Shaping an antibody Fv against a phospholipid transport protein

The starting design is an antibody Fv, made of a heavy variable domain (VH) and a light variable domain (VL), set against the phospholipid transport system transporter-binding protein from Moraxellaceae. All structures and binding effects described here come from computation rather than experiment.

Target sequence: MSNVATLTMQNTRLHLGGVVHFDNAEKVCQDGLELLKKSPNPLIVDMQALESSSSVVIAILLRWMRAANQAQQRLCIANMPDKLRAIVRVSGLTDAFSEVD

Starting design: VH: DVQLQESGPSLVKPSQTLSLTCSVTGDSISRGSWSWIRKFPGNRLEYMGFVLSIDFSKYNPSLKSRISITRDTSKNQYYLDLNSVTTEDTATYYCANGNMEYWGQGTLVTVSA VL: DIVLTQSPATLSVTPGNSVSLSCRASQSVSDGLHWYQQKSHESPRLLIKYATELVSGIPSRFSGSGSGTDFTLSINSVETEDFGMYFCQQSRIQPRTFGGGTKLEIK

Here is the predicted structure of the unmutated complex.
Amino acid sequence: MSNVATLTMQNTRLHLGGVVHFDNAEKVCQDGLELLKKSPNPLIVDMQALESSSSVVIAILLRWMRAANQAQQRLCIANMPDKLRAIVRVSGLTDAFSEVD
Amino acid sequence: DVQLQESGPSLVKPSQTLSLTCSVTGDSISRGSWSWIRKFPGNRLEYMGFVLSIDFSKYNPSLKSRISITRDTSKNQYYLDLNSVTTEDTATYYCANGNMEYWGQGTLVTVSA
Amino acid sequence: DIVLTQSPATLSVTPGNSVSLSCRASQSVSDGLHWYQQKSHESPRLLIKYATELVSGIPSRFSGSGSGTDFTLSINSVETEDFGMYFCQQSRIQPRTFGGGTKLEIK
């Protein structure tokens, strides 16, 4: 299993890919916070390449959303995996994340 | 078991601020999403907004300029402030968790001179 | 805002009969439609989530169907405890909105 997460700004979207778990979560989170400073509005986080779905991803997204809001920036999600969406629903966070194509 | 309880005044004068508290037991408001909903006379329900475990709130656009939802994790409470009320804000106010499965008992607030 | 239109406004039924309540959305809400019961002097009670998922502790005589814009709550063999108001609520498109309700009353 890959221990690698990727985070790249491409085509005005922040692409989150690979495997995010507790060992790399803080670095992924901090890298995303830095990229937010240069990001368009709205910032679209694209998850098509994401290979893992867990509550740690939700925690990262919440931290990014807070930072975006403080910067008057809107954060939207593209290509949310069905498994992650199910976790969002069980957690009562459906309203927190706006989904786009 | 998660339990929510609204508290606050039952009578508020026009132009004042309506302030309510939701006290939560059986779960921590440091996680998830926490909502306010109101029911007008005539059985019309309106979702007012929510606050997240992070310092983030979002409101129904119809109330955006008048509404504030905040929290105090040390007390496990969250709050509704609705500014500049009119008689049209008379309603039963409910707090609820993020998936709206657990609701408080509701508190009737009457706005009257 | 998404308008949810519930019909009929009032439904009179003899206990033991089955009924269906309609909720129609002004645009697609996918499966993001939920059903609540509210009896006099009580808080709303979630019955069905995500169109078809029966909530734990809710009697199996309740069921939900539909997706997109057309949703139905069915009650097989209505019992006297079932009388009250029923609301649909959508969570797909912010802000969350509620239908106007259907009153289920004894015939």

Residues are numbered sequentially along each chain, not by an antibody scheme. Binder residues carry the label VH or VL, and unlabelled residues belong to the target.

The Fv sits mainly over the target's C-terminal stretch, where both chains converge on D95. VL R96 forms a salt bridge with this aspartate, VH Y47 hydrogen-bonds to it, and VL Q94 hydrogen-bonds to its backbone. In CDR-H2, VH F50 lies against D95 and A96, and VH L52 against A96. The same loop reaches a neighbouring helix, with VH I54 meeting L62 and VH F56 covering M65 and N69. The light chain adds salt bridges from VL D31 to R89 and from VL R92 to E99, while VL Y50 rests against R89 and hydrogen-bonds to T94. Each round mutates the working design, meaning the best design so far, and is judged against it.

1. VL D31S makes the modelled interaction weaker. The aspartate, in CDR-L1, pairs with the positive charge of target R89, and with serine in its place the Fv can no longer be positioned reliably. Serine is polar but neutral, so loss of the salt bridge is the likely cause. The aspartate stays.

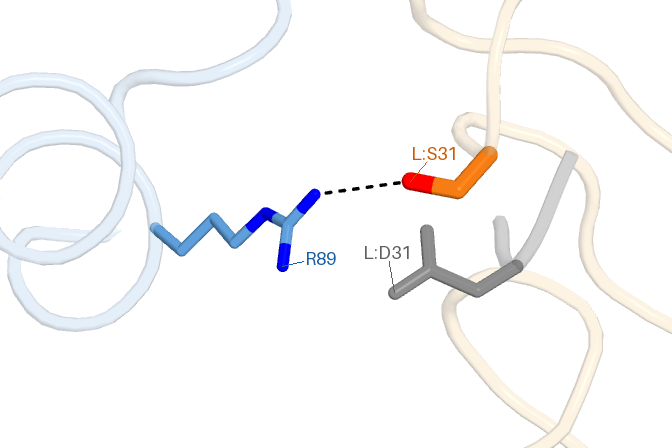
VL D31S is shown beside target R89, with the old side chain in gray, the new one in orange and the target in blue. Dashes in these pictures mark polar contacts in a single prediction; the discussion ignores those that don't recur across predictions.

2. With VH N99I, the modelled interface deteriorates. This CDR-H3 asparagine has no consistent contact with the target, and the variant's placement is uncertain, so contacts do not explain the result. A branched, hydrophobic side chain may disturb the loop's shape. The mutation is dropped.

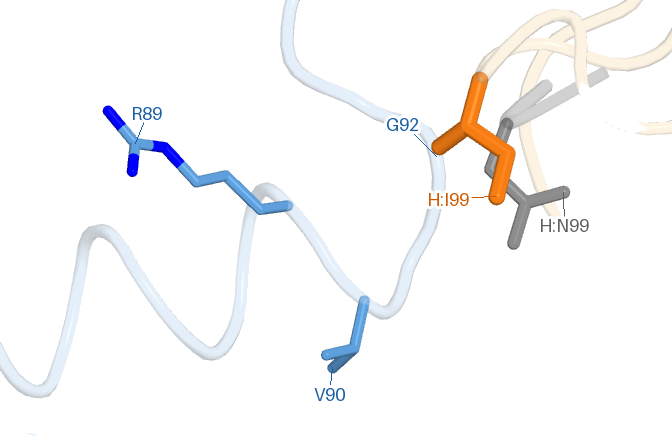
VH N99I is shown with target R89, V90 and G92.

3. The pair VH S33H/VL R92Y gives a weaker modelled interaction. Beforehand, VH S33 in CDR-H1 just grazes G92 and L93, and VL R92 in CDR-L3 forms a salt bridge with E99. Afterwards, no dependable binding arrangement emerges. Histidine may crowd a close approach to the target, and tyrosine cannot supply arginine's charge, but this round does not separate the effects. Neither mutation is kept.

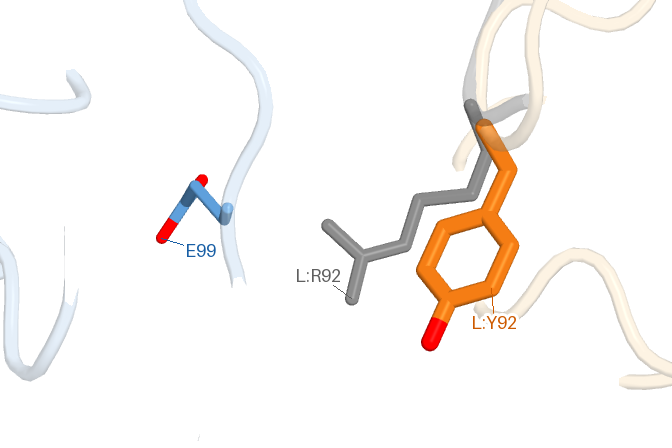
VL R92Y is shown with target E99, the variant overlaid on the earlier design's pose.

4. VH F50W weakens the modelled interaction. Phenylalanine lies against D95 and A96 in the middle of the site, whereas the tryptophan variant cannot be placed with confidence. Although both side chains are aromatic, the larger indole plausibly needs more room than this position offers. The starting design remains the working design.

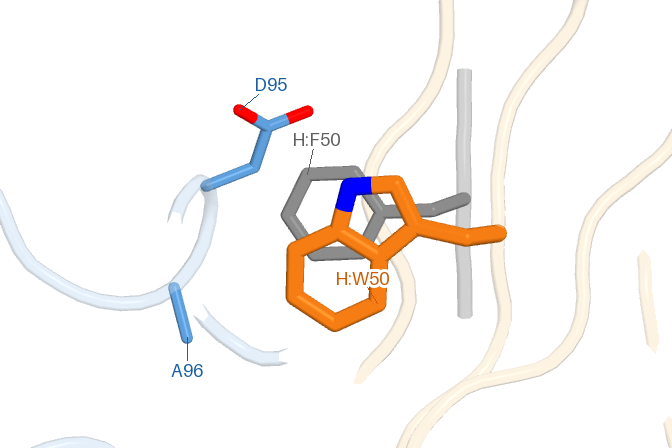
VH F50W is shown with target D95 and A96.

5. The modelled interface deteriorates under VH G32I/VH S33T. These small CDR-H1 residues skim the target, the glycine at S91 and L93 and the serine at G92 and L93. The variant's structure is too uncertain to assign new contacts. Both replacements branch close to the backbone and may hold the loop away from the target, though neither can be blamed individually. Both are discarded.

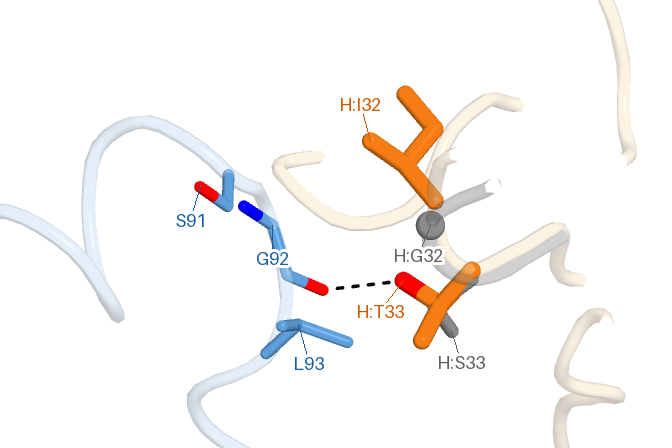
VH G32I/VH S33T is shown with target S91, G92 and L93.

6. With VH G98S, the modelled interaction gets stronger. Glycine at this CDR-H3 position only brushes target G92, while serine sits against it and hydrogen-bonds to its backbone. A target glycine has no side chain to shield its backbone, which probably suits a short polar partner. The gain comes despite loss of the hydrogen bond from VL Y50 to T94, and the variant becomes the working design.

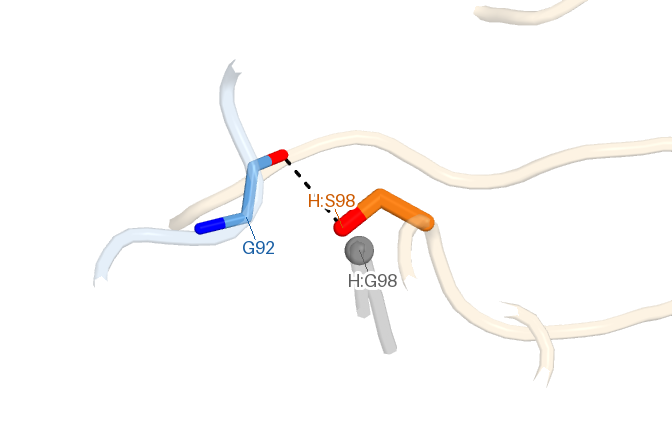
VH G98S is shown with target G92.

7. VH I54R/VH F56V makes the modelled interaction much weaker. In the working design, the isoleucine leans on L62 and R66 and the phenylalanine on N69. The variant has no trustworthy placement. Arginine could be repelled by target R66, and valine offers the helix far less surface than an aromatic ring, so either or both may be responsible. The pair is not kept.

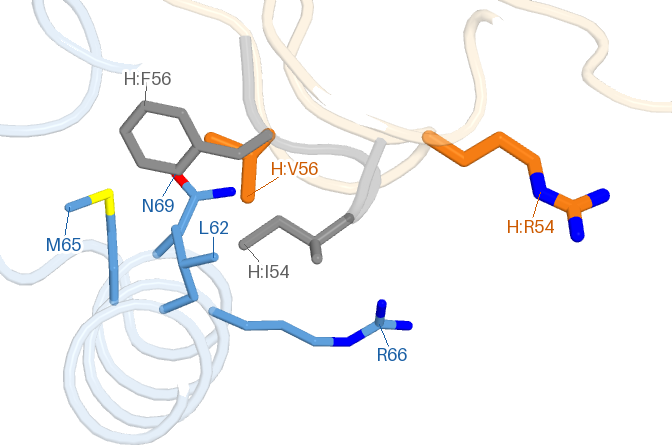
VH I54R/VH F56V is shown with target L62, M65, R66 and N69, the variant overlaid on the earlier design's pose.

8. With VH I54E/VH S98G/VL G32S, the modelled interface improves. VH E54 gives up the isoleucine's contacts with L62 and R66 and finds no lasting partner. VH position 98 returns to glycine, losing its hydrogen bond and only brushing G92 and D95. VL S32 in CDR-L1 lightly touches R89, where glycine had no regular contact. Elsewhere, VH S33 gains a hydrogen bond to the G92 backbone, VH D55 and VH F56 settle against R66, and VH L52 leaves A96. A more acidic CDR-H2 may suit the positive R66, but no single mutation can take the credit. All three are carried forward.

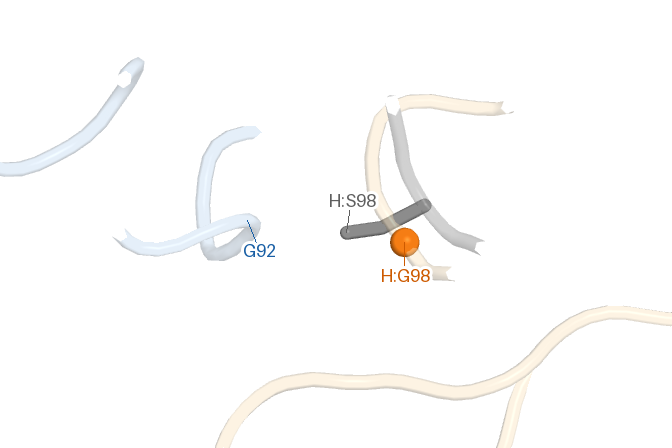
VH S98G is shown with target G92.

9. VH R31K leaves the modelled interaction essentially unchanged. Neither arginine nor lysine at this CDR-H1 position holds a steady contact with the target. The exchange also preserves the positive charge, which is consistent with a neutral result. The working design retains arginine.

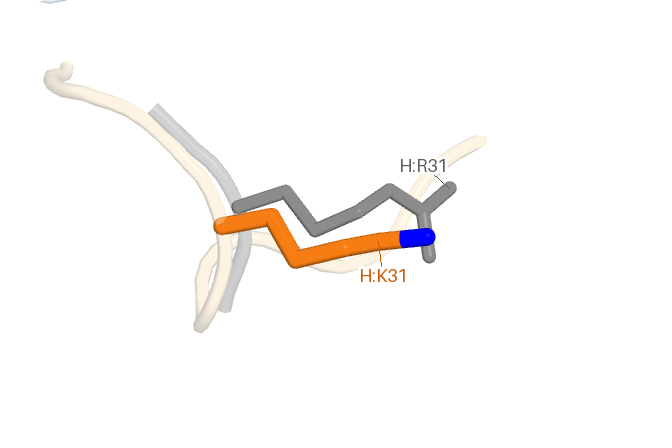
VH R31K is shown, with no target residue near enough to draw.

10. VH G98S, applied to the current working design, strengthens the modelled interaction. Glycine's glancing contact with G92 and D95 becomes firmer packing against G92, this time without the hydrogen bond. Meanwhile, the hydrogen bonds from VH S33 to the G92 backbone and from VH Y47 to D95 disappear, as does the contact of VH F56 with R66. Serine has now helped on its own in two backgrounds, and the shared feature suggests that filling the space beside G92 is what counts. It is kept.

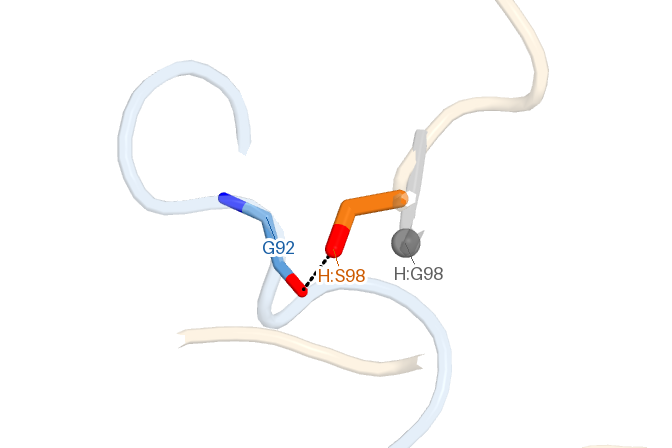
VH G98S is shown next to target G92.

11. The modelled interface improves greatly with VH G32S/VL P95I. VH G32 only skims S91, G92 and L93, whereas serine fits against G92. VL position 95, in CDR-L3, has no persistent target contact as either proline or isoleucine. Other residues gain contacts: VH S33 presses against D95, VH F56 returns to R66, and VL R92 forms a backbone-to-backbone hydrogen bond with E99. Serine may fill a small gap, and removing proline may let CDR-L3 adjust, but their contributions cannot be separated. Both join the working design.

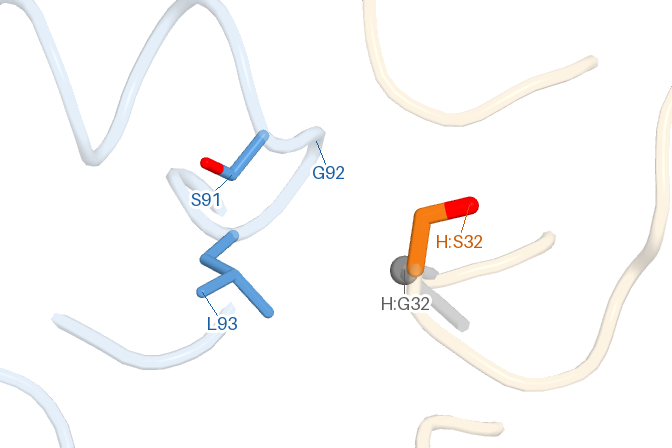
VH G32S is shown with target S91, G92 and L93.

12. After VL R92V, the modelled interaction is far weaker. Arginine forms salt bridges with E99 and D101, lies along E99 and hydrogen-bonds to its backbone. Valine preserves only the backbone-to-backbone bond with E99. It removes a close approach to the like-charged target R85, and contacts appear from VH S98 to the G92 backbone, VL Q94 to A96 and VL R96 to D95, yet these do not compensate. The target's acidic tail appears to need a long, positive partner, so arginine stays.

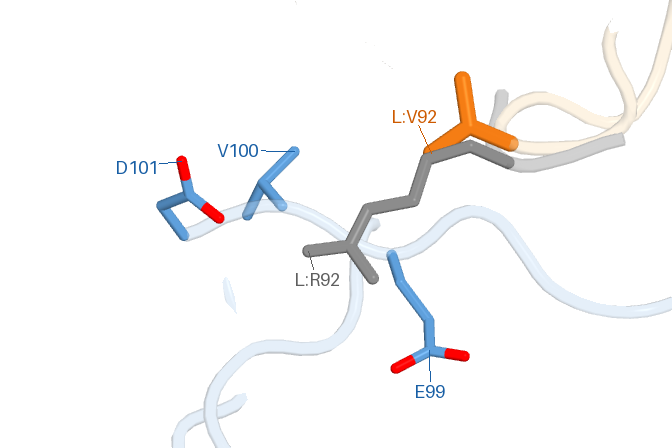
VL R92V is shown with target E99, V100 and D101.

13. With VH R31N/VL Y50E/VL R96N, the modelled interface deteriorates sharply. In the working design, VH R31 grazes S91 and L93, VL Y50 in CDR-L2 rests against R89, and VL R96 in CDR-L3 forms the salt bridge with D95. No reliable complex is predicted for the variant. Leaving D95 without its charge partner is a plausible cause, as is removing the ring beside R89, but neither is tested alone. All three mutations are dropped.

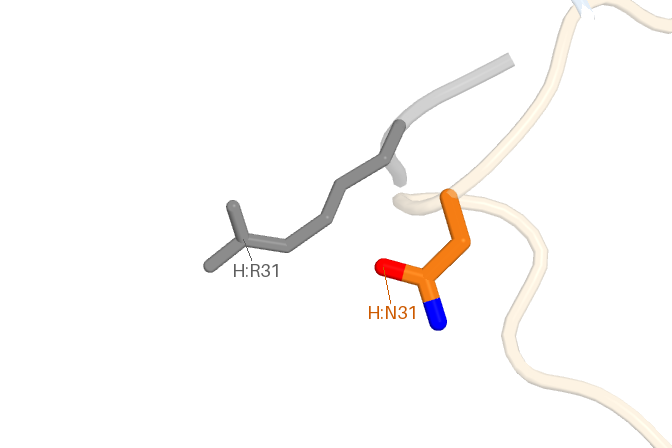
VH R31N is shown with the variant overlaid on the earlier design's pose and no target residue near enough to draw.

14. VH F56R greatly weakens the modelled interaction. Phenylalanine spans M65, R66, N69 and A96. Arginine keeps the contact with N69 and hydrogen-bonds to the A96 backbone, but the Fv shifts. VH L52 moves from L93 to A96, and the backbone hydrogen bonds from VH S33 to G92 and VH S57 to N69 are lost. A broad, neutral ring probably suits this surface better than a flexible positive side chain near R66, a reading also compatible with the valine in round 7. Phenylalanine is retained.

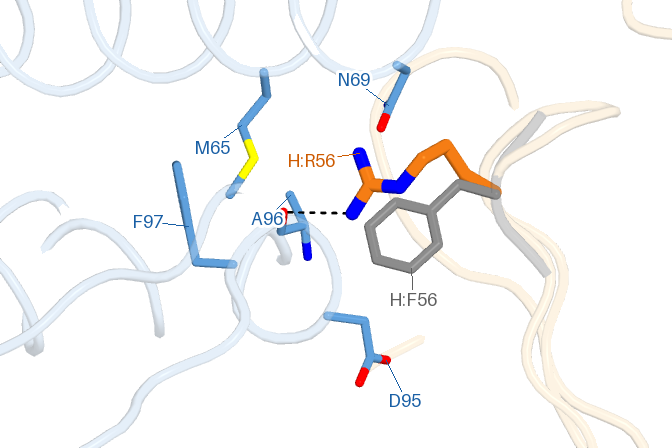
VH F56R is shown with target M65, N69, D95, A96 and F97, the old binder overlaid on the new pose.

15. The modelled interaction gets much weaker with VH S33L. By now the serine is closely engaged: its backbone hydrogen-bonds to that of G92, and it both touches and hydrogen-bonds to D95. The leucine variant cannot be placed with any certainty. Leucine lacks a hydroxyl and is probably too large, in keeping with the paired mutations that put histidine or threonine here. Serine stays.

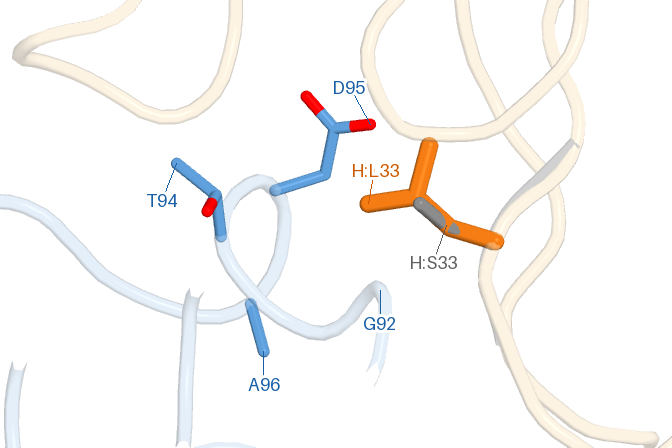
VH S33L is shown with target G92, T94, D95 and A96, the variant overlaid on the earlier design's pose.

16. Under VH F50Y, the modelled interface deteriorates. Tyrosine preserves the ring's contact with D95 and adds a hydrogen bond to its backbone. However, VL Q94 trades its hydrogen bond to the A96 backbone and its packing against F97 for new contacts with D95, and VH L52 loses L93. Together with the tryptophan result, this suggests that enlarging the phenylalanine disturbs the surrounding fit, even when it adds a hydrogen bond. The mutation is not kept.

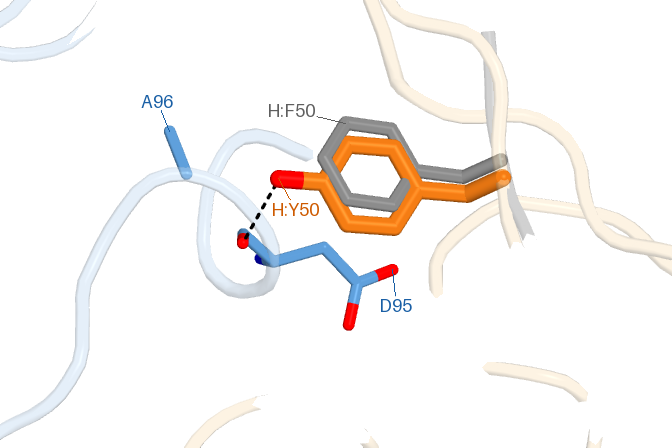
VH F50Y is shown with target D95 and A96.

The best design overall is the one reached in round 11, which differs from the start by VH G32S/VH I54E/VH G98S/VL G32S/VL P95I. Its modelled interaction is far stronger than that of the starting design, and its interface is predicted with confidence.

Final design: VH: DVQLQESGPSLVKPSQTLSLTCSVTGDSISRSSWSWIRKFPGNRLEYMGFVLSEDFSKYNPSLKSRISITRDTSKNQYYLDLNSVTTEDTATYYCANSNMEYWGQGTLVTVSA VL: DIVLTQSPATLSVTPGNSVSLSCRASQSVSDSLHWYQQKSHESPRLLIKYATELVSGIPSRFSGSGSGTDFTLSINSVETEDFGMYFCQQSRIQIRTFGGGTKLEIK

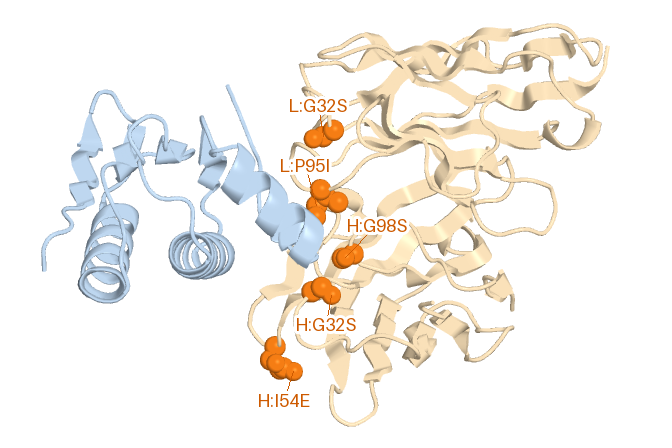
The whole final complex is shown with the target in pale blue, the binder in pale orange and the side chains that differ from the start as orange spheres.

Around target G92, the predictions favor small side chains, particularly serine at VH positions 32, 33 and 98. The evidence is most direct for VH S98 and VH S33, each tested by a single mutation. VH S32 arrives only in combination, as do VH E54, VL S32 and VL I95, so their individual value remains open. In CDR-H2, the predictions favor phenylalanine at VH 50, against D95, and at VH 56, across the helix bearing M65, R66 and N69.

On the light chain, they favor complementary charges: VL R92 for E99 and D101, VL D31 for R89 and, on less direct evidence, VL R96 for D95. They argue against neutralizing these residues, adding bulk at VH 33, enlarging the ring at VH 50, putting arginine at VH 56 or replacing VH N99 with isoleucine. The preferred binder, as modelled, brings small polar residues to the target's exposed backbone, neutral rings to its helices and opposite charges to its charged side chains.